# A Nanobody Against a Bacterial HEPN Domain-Containing Protein

The target is a HEPN domain-containing protein from bacteria, and this is its sequence: MNDVRPERAWFEKADQDLEMARRALGPEKPLPGMACYHAQQCAEKYLKGYLIAQSISFRFVHDLVYLTQLCTTQESVFEKLMSAAEILGEYGVTMRYPMEDLEEPDIEAAREAIELAEQVVALVRRVS

This is the starting nanobody, its residues numbered in sequence from the first: QVQLVEYGGGSVQAGGYLRLSCVASGSTRTIYEMGWYRQAPGKERELVASILRLGYAKYADSVKGRFTISRDNAKNTVYLQMNSLKPEDTAVYYCAARLSWRVPFNYWGQGTQVTVSS

Modelled complex:
Amino acid sequence: MNDVRPERAWFEKADQDLEMARRALGPEKPLPGMACYHAQQCAEKYLKGYLIAQSISFRFVHDLVYLTQLCTTQESVFEKLMSAAEILGEYGVTMRYPMEDLEEPDIEAAREAIELAEQVVALVRRVS
Amino acid sequence: QVQLVEYGGGSVQAGGYLRLSCVASGSTRTIYEMGWYRQAPGKERELVASILRLGYAKYADSVKGRFTISRDNAKNTVYLQMNSLKPEDTAVYYCAARLSWRVPFNYWGQGTQVTVSS
């Protein structure tokens, strides 16, 4: 019987998002908004991958707080990611489209977003 | 809701230093960014420094190299170390917070007076 690990596909796509976030802050014409978006996508996919590995059903949504709360039911240490989930959750779909009258994320916001995504990745890897 | 209280204002001679602190209370887990604004008589309120949750900081050009902002998330406190003070730094200093990058700073302290004498 083959041992299929569907969460691996989610982690692999998430790792691509994290790489894209880092490249978006490269030395030539940084794109902080896209970096924040991909940092959020990385975190979302890692949380979903963890839930899949635990065989926990979840709604297909972009709500990082919801996903983190579900992860917490399996491993209480995920509560430490709630602040990260709240911050990164603001960067989801809204960063794909132009926004009127709203401040764009800057390079410092993008550096933080990448570090928050890295915290999510590290935790999921540690408990998986 | 978030409440902010400033400490550490006062009077000092030019070239001196002061340290401000701002203690946040209430729903503080959700605070995305904290910062300091100042308003001198007859002038617009201006950003002095701000700091994100993980310590990424920004400064007005007029204070770079003289002021340092820091944040202690365990104490829900932000600090402004003000060195090499000048008379033009005289203002009311306001602690401010926002819960999201998508909204302006909308939580404010009462302000603390800083006076720098020649």

Structures and outcomes alike were computed, with each predicted complex judged at its binding interface, and nothing here was measured.

## Leu54 and the third loop

The first mutant carried L54F and R98K. In the parent, Leu54, in the nanobody's second loop, packed against the target's Glu112, Glu115 and Leu116, while its backbone hydrogen-bonded to Glu112. Arg98, in the third loop, formed a salt bridge with the target's Glu103. The pair was computed to be strongly unfavorable, so the parent stayed. Neither new residue was placed with confidence. Phenylalanine's extra bulk may have suited position 54 poorly, but the contacts can't confirm it.

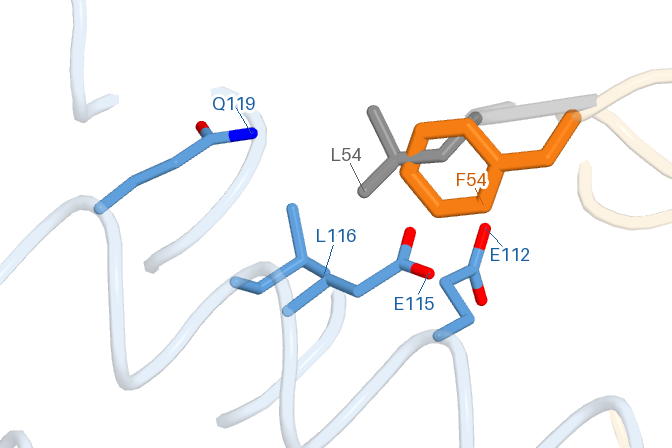
Close-up of L54F, with the old side chain in gray, the new one in orange and the target's Glu112, Glu115, Leu116 and Gln119 in blue. Each close-up shows one of several predicted models, with close polar atoms joined by dashes; only those that persist from model to model count as bonds in the text.

Next came T30S, L54M and R102Y. Thr30, in the first loop, only brushed the target's Glu86. Leu54 played the role just described, and Arg102, in the third loop, made a salt bridge with the target's Glu90 and packed on Thr94. The predicted effect was negative, and large; the parent was kept. The model gave no reliable placement for the new residues. One plausible factor is that tyrosine lacks the positive charge arginine had offered Glu90.

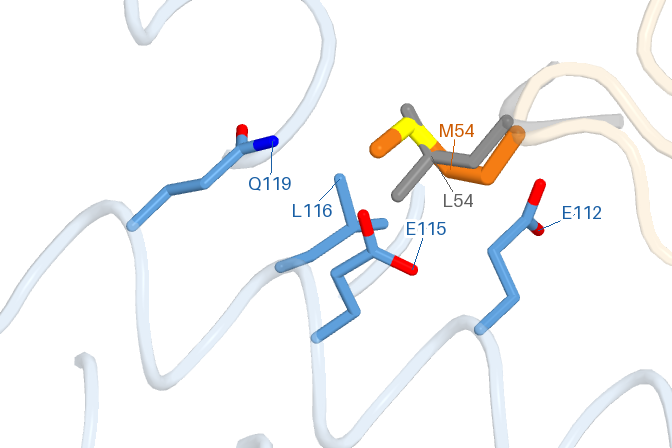
Close-up of L54M with the target's Glu112, Glu115, Leu116 and Gln119.

The third mutant combined L52E with R102G. Leu52, in the second loop, packed on the target's Glu108, Ala109 and Glu112, and Arg102 faced Glu90 as before. A large predicted loss followed, leaving the parent in place. No trustworthy contacts could be read, but the charges suggest a reason: glutamate at 52 would sit among target glutamates, and like charges repel.

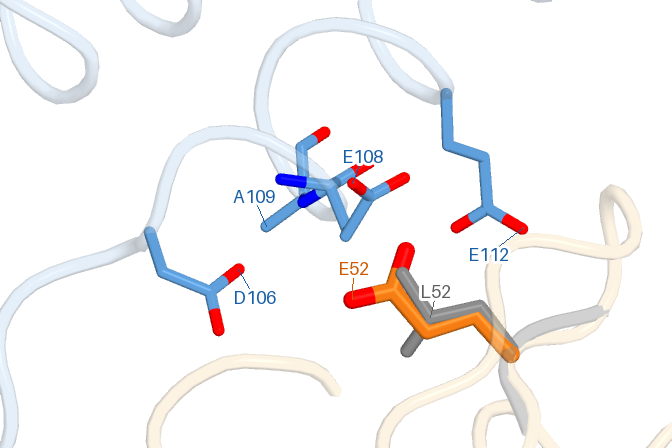
Close-up of L52E, laid onto the earlier design's pose, with the target's Asp106, Glu108, Ala109 and Glu112.

## Tyr32 and Tyr56

Now two tyrosines entered the story, in Y32V, Y56T and R102V. Tyr32, in the first loop, packed on the target's Ile87 and hydrogen-bonded to Tyr91. Tyr56, in the second, packed on Glu108, Arg111 and Glu112 and hydrogen-bonded to Glu115. Arg102 again held Glu90. Together the mutations were predicted to diminish binding greatly, and the parent carried on. The new side chains had no dependable position. All three were smaller, and valine at 102 also lacked the charge, so lost contact is a likely cause.

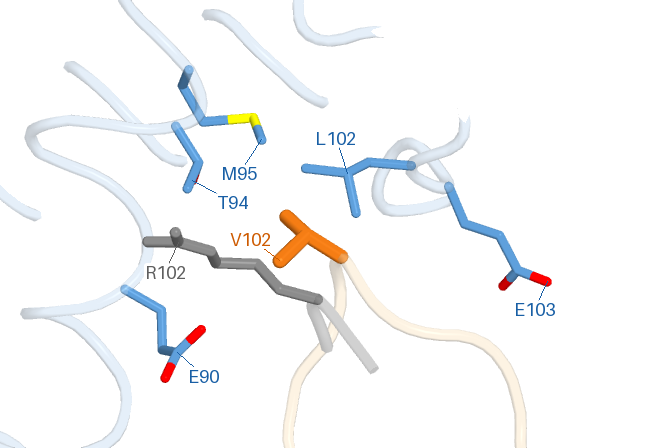
Close-up of R102V with the target's Glu90, Thr94, Met95, Leu102 and Glu103.

The following mutant had Y32I, Y56Q and S100N. The tyrosines held the contacts just given, and Ser100, in the third loop, hydrogen-bonded to the target's Glu90. This was computed to be highly unfavorable; the parent remained. The interface was too uncertain to show what replaced those contacts. Both aromatic rings were gone, which may have mattered, though S100N cannot be separated from them.

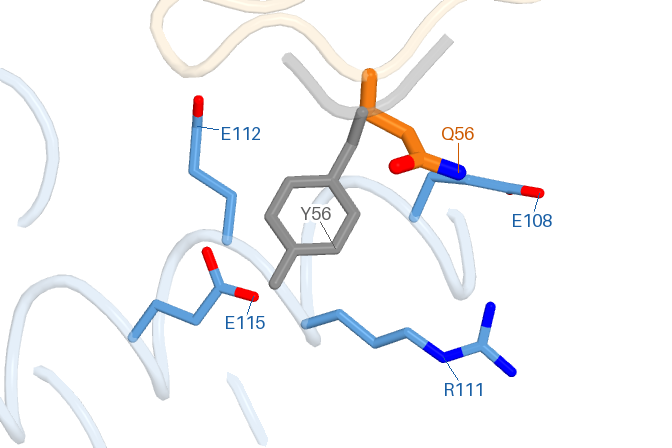
Close-up of Y56Q with the target's Glu108, Arg111, Glu112 and Glu115.

R29S, L54N and Y56K were then tried together. Arg29, in the first loop, had only slight contact with the target's Glu79, Met82, Ser83 and Glu86, whereas Leu54 and Tyr56 were both well packed. The result was another large predicted loss, and the parent was unchanged. The modelled pose was unreliable. Asparagine is polar where leucine had offered a greasy surface to Leu116, a possible contributor.

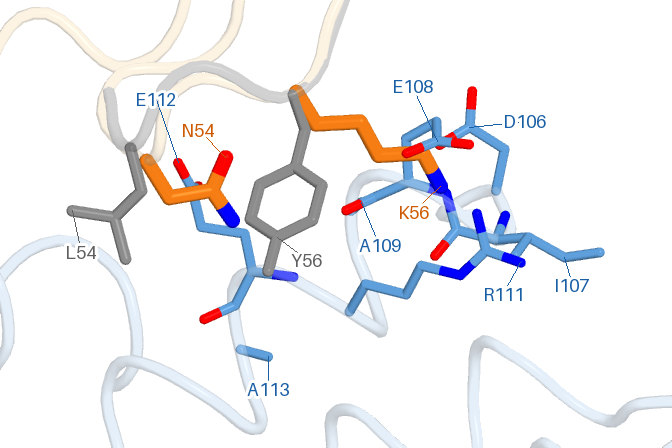
Close-up of Y56K and L54N, laid onto the earlier design's pose, with the target's Asp106, Ile107, Glu108, Ala109, Arg111, Glu112 and Ala113.

## The loops in combination

R29K, L54K and R102Q came next, touching all three loops. Arg29 was peripheral, Leu54 packed beside Glu112, Glu115 and Leu116, and Arg102 paired with Glu90. The predicted effect was strongly negative, so the parent held. No firm new contacts emerged. Lysine at 54 might have been expected to attract the nearby glutamates, but any such pull did not rescue a mutant that had also lost the charge at 102.

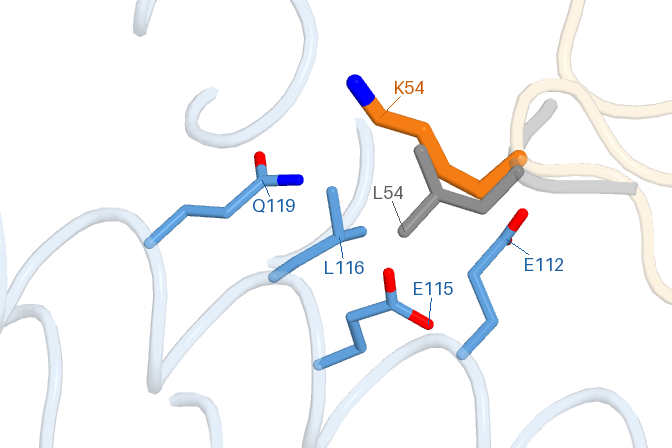
Close-up of L54K, laid onto the earlier design's pose, with the target's Glu112, Glu115, Leu116 and Gln119.

Another mutant joined R29S and Y56K to R98H. Here the parent's Tyr56 packed on the target's Glu108, Arg111 and Glu112, its Arg98 bridged Glu103, and its Arg29 stayed at the edge. Binding was predicted to fall sharply, and the parent was retained. The replacements could not be located with confidence. Lysine has no aromatic ring to replace tyrosine's, which may be part of the answer.

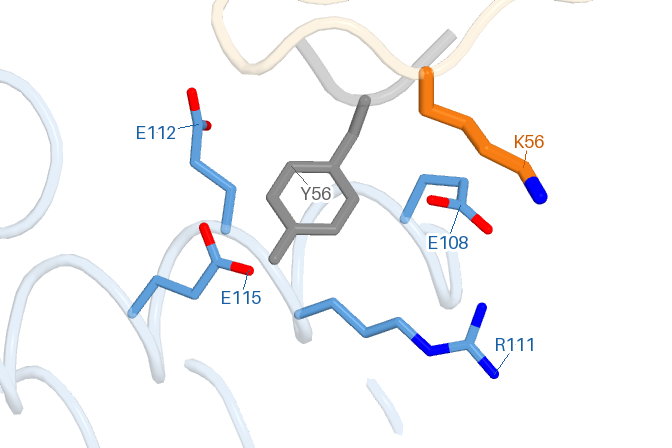
Close-up of Y56K with the target's Glu108, Arg111, Glu112 and Glu115.

The second loop alone was altered by L52V, L54E and Y56T. All three parent residues packed along the target helix containing Glu108, Glu112 and Glu115. The combination was computed to be very unfavorable, and the parent stood. The new arrangement was unclear, but glutamate at 54 would probably meet repulsion from Glu112 and Glu115.

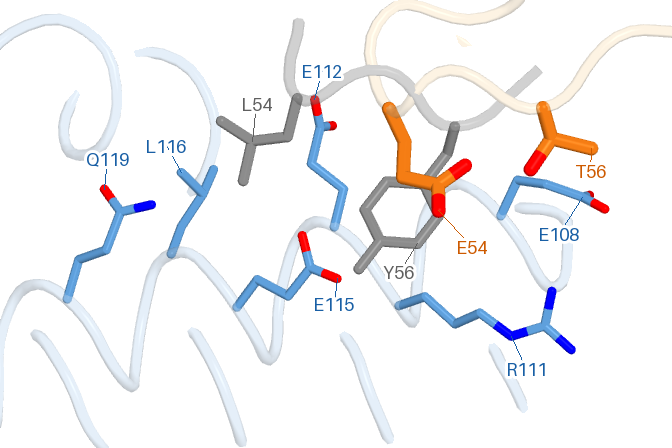
Close-up of L54E and Y56T with the target's Glu108, Arg111, Glu112, Glu115, Leu116 and Gln119.

A narrower test paired Y32F with Y56Q. In the parent, Tyr32 hydrogen-bonded to the target's Tyr91, and Tyr56 to Glu115, each alongside its packing. A large loss was predicted, with no change of parent. Contacts were again unresolved. Phenylalanine keeps the ring but lacks the hydroxyl, while glutamine lacks the ring; either difference, or both, could have contributed.

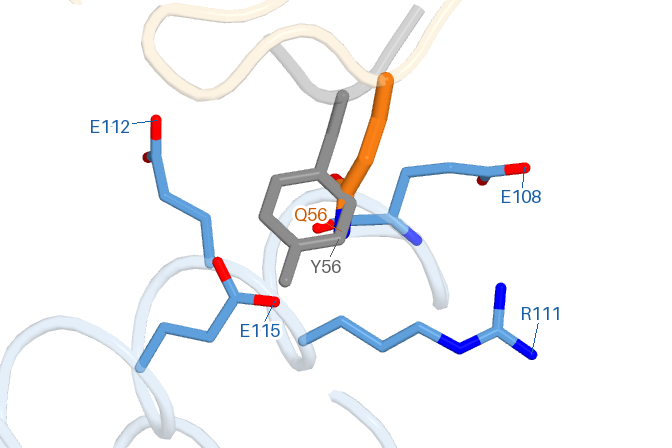
Close-up of Y56Q with the target's Glu108, Arg111, Glu112 and Glu115.

L54R and W101V followed. Trp101, in the third loop, packed on the target's Glu90, Tyr91, Met95, Glu103 and Pro105, and Leu54 kept its usual place. The mutations were predicted to diminish binding by a wide margin, so the parent persisted. There was no confident view of the new interface. Valine is far smaller than tryptophan and probably could not cover the same surface.

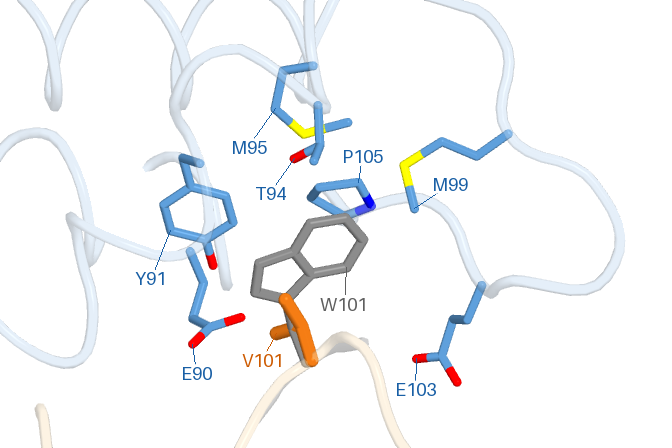
Close-up of W101V, laid onto the earlier design's pose, with the target's Glu90, Tyr91, Thr94, Met95, Met99, Glu103 and Pro105.

## Position 53

T28S, R53I and R98K turned to a new position. Arg53, in the second loop, hydrogen-bonded to the target's Ser83, packed on Ile87, and made a backbone hydrogen bond to Glu112. Thr28 had no steady contact, and Arg98 bridged Glu103. The set was computed to be favorable, a clear gain, and became the new parent. Ile53 packed on Ile87 and Glu112 and kept the backbone bond. Lys98 lost the salt bridge, but Arg29 gained one with Glu90, and Thr30 now packed on and hydrogen-bonded to Ser83. A greasy side chain beside Ile87 may have helped, though the share of each mutation is unknown.

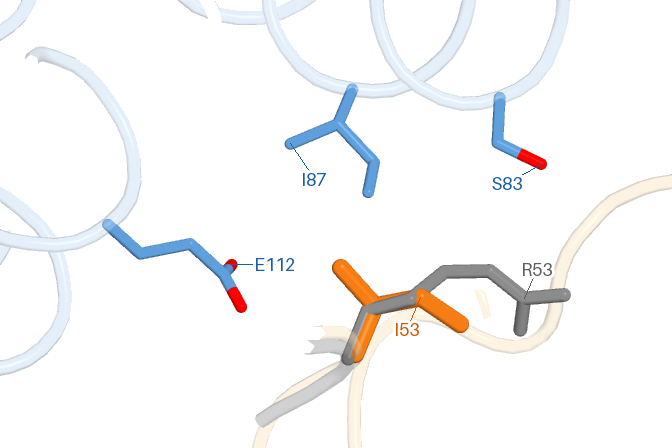
Close-up of R53I with the target's Ser83, Ile87 and Glu112.

On that parent, I53V was combined with Y56V. Ile53 packed on the target's Ile87 and Glu112, and Tyr56 kept its broad contacts and its bond to Glu115. The predicted effect was negative and large; the parent did not change. Val53 still packed on Ile87 and kept its backbone bond, but lost Glu112 packing. Val56 touched only Glu108. The smaller side chains likely covered less of the target.

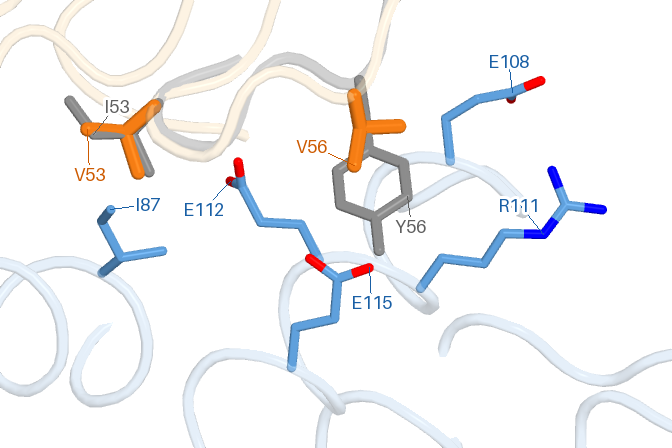
Close-up of Y56V and I53V with the target's Ile87, Glu108, Arg111, Glu112 and Glu115.

E33A and I53Y were next. Glu33, in the first loop, had no steady target contact, and Ile53 was as before. The pair was predicted to boost binding clearly, and it was carried forward as the parent. Tyr53 packed on the target's Ser83 and Ile87, hydrogen-bonded to Ser83, and kept its backbone bond to Glu112. Tyrosine's mix of ring and hydroxyl plausibly suited this spot. Ala33 made no steady contact either, so its part is unexplained.

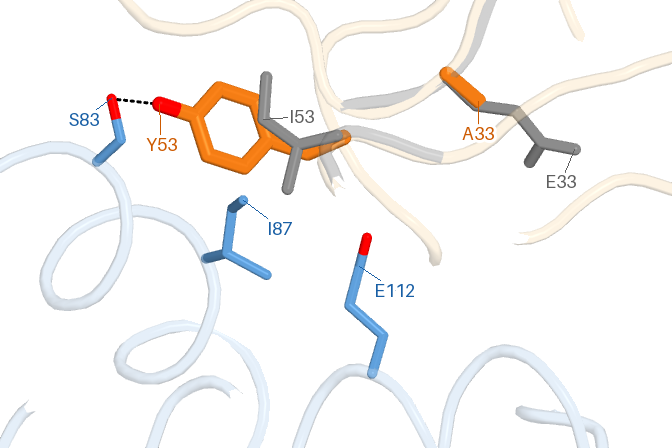
Close-up of I53Y and E33A with the target's Ser83, Ile87 and Glu112.

## Around Glu90 and Asp106

The next mutant held Y53F, K58R and W101Q. Tyr53 had the contacts just gained, and Lys58, in the second loop, bridged the target's Asp106 and packed on Glu108. Trp101 now packed from Glu90 to Pro105, and its side chain hydrogen-bonded to Glu90's backbone. The outcome was a large predicted loss, and the parent survived. The new contacts were not credible enough to interpret. Glutamine's lack of aromatic surface at 101 is one likely reason.

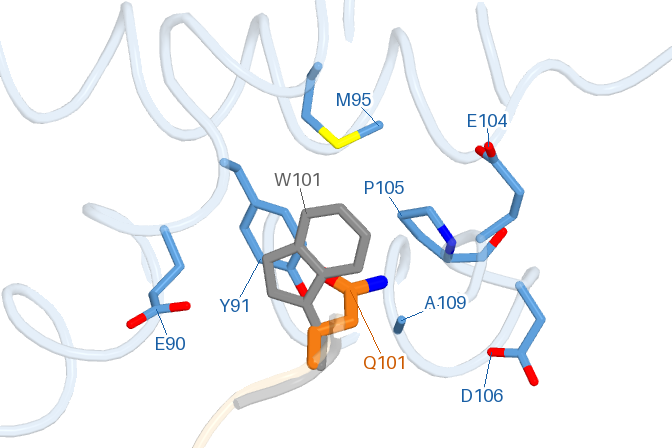
Close-up of W101Q, laid onto the earlier design's pose, with the target's Glu90, Tyr91, Met95, Glu104, Pro105, Asp106 and Ala109.

R29A, T30N and K58Y were tested together. Arg29 bridged the target's Glu90, Lys58 bridged Asp106, and Thr30 hydrogen-bonded to Ser83 and Glu86 through its side chain and to Glu86 through its backbone. This was computed to be strongly unfavorable, so the parent continued. Ala29 and Tyr58 made no steady contact. Asn30 kept its side-chain bonds but lost the backbone one, and Arg102 no longer packed on Thr94. Losing two positive charges opposite acidic residues probably hurt.

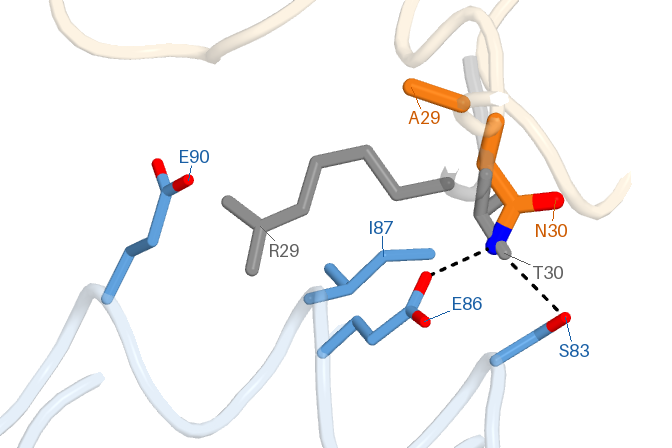
Close-up of T30N and R29A with the target's Ser83, Glu86, Ile87 and Glu90.

## The second loop again

R29K, L52N and Y53H came after that. Arg29 bridged the target's Glu90, Leu52 packed on Glu108, Ala109 and Glu112, and Tyr53 engaged Ser83 and Ile87. Binding was predicted to drop heavily, and the parent was kept. The pose gave no dependable contacts. Polar asparagine was perhaps a poor substitute for leucine's packing at 52.

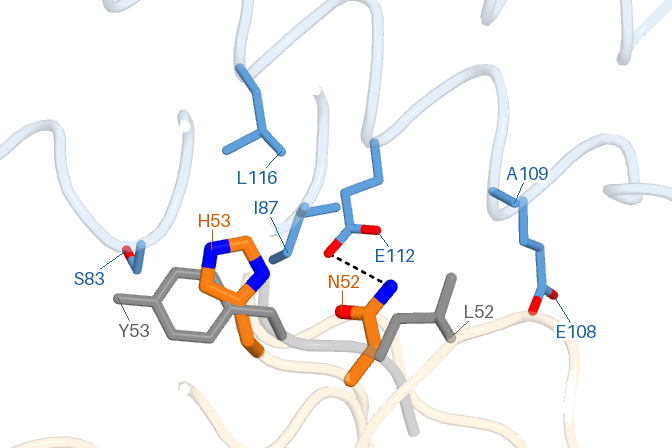
Close-up of Y53H and L52N with the target's Ser83, Ile87, Glu108, Ala109, Glu112 and Leu116.

Then L52E, Y53R and L54H replaced three neighbors at once. Leu52 and Leu54 packed along the target helix around Glu112, with Tyr53 between them in sequence, bound to Ser83. The predicted effect was again large and negative, and the parent remained. No new contact was certain, though Glu52 would probably be repelled by the target's Glu108 and Glu112.

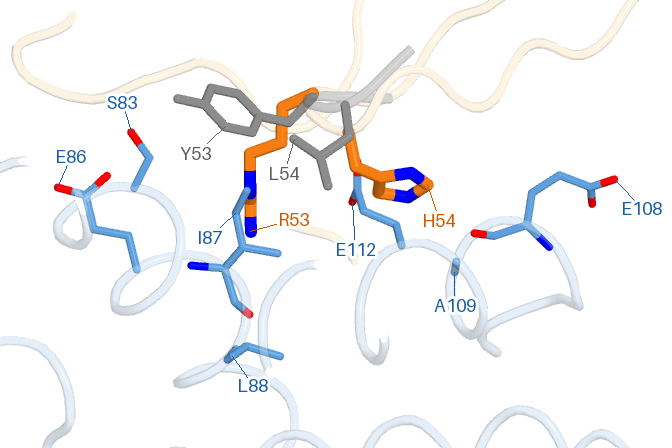
Close-up of L54H and Y53R, laid onto the earlier design's pose, with the target's Ser83, Glu86, Ile87, Leu88, Glu108, Ala109 and Glu112.

## What this target wants from a binder

The best design overall was therefore the parent that gained E33A and I53Y; relative to the start it carries T28S, E33A, R53Y and R98K: QVQLVEYGGGSVQAGGYLRLSCVASGSSRTIYAMGWYRQAPGKERELVASILYLGYAKYADSVKGRFTISRDNAKNTVYLQMNSLKPEDTAVYYCAAKLSWRVPFNYWGQGTQVTVSS

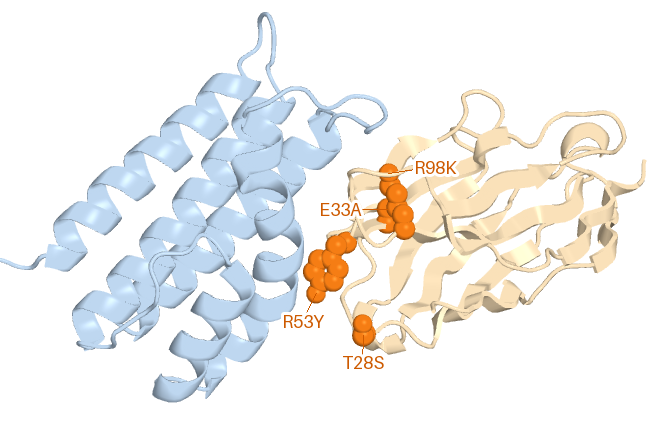
The whole final complex, with the target in pale blue, the binder in pale orange and the side chains that differ from the start as orange spheres.

It was predicted to be far better than the starting nanobody. Every mutant combined mutations, so these lessons concern positions more surely than single substitutions.

The predictions favor positive side chains facing the target's acidic residues: Arg29 and Arg102 at Glu90, and Lys58 at Asp106. At 98, lysine was accepted, and in the final model it bridged Glu103.

They also favor leucine at 52 and 54, against the helix around Glu112. No replacement there was carried forward, whether polar, charged or hydrophobic. Glutamate looks especially risky, given the target's own glutamates.

Aromatic residues appear to matter at 32, 56 and 101, where every substitute came in a losing combination. Position 53 accepted isoleucine and then tyrosine, which could both pack on Ile87 and hydrogen-bond to Ser83.

What to avoid, on these predictions, is shrinking the large side chains, stripping positive charge from 29, 58 or 102, or adding negative charge beside Glu108, Glu112 and Glu115.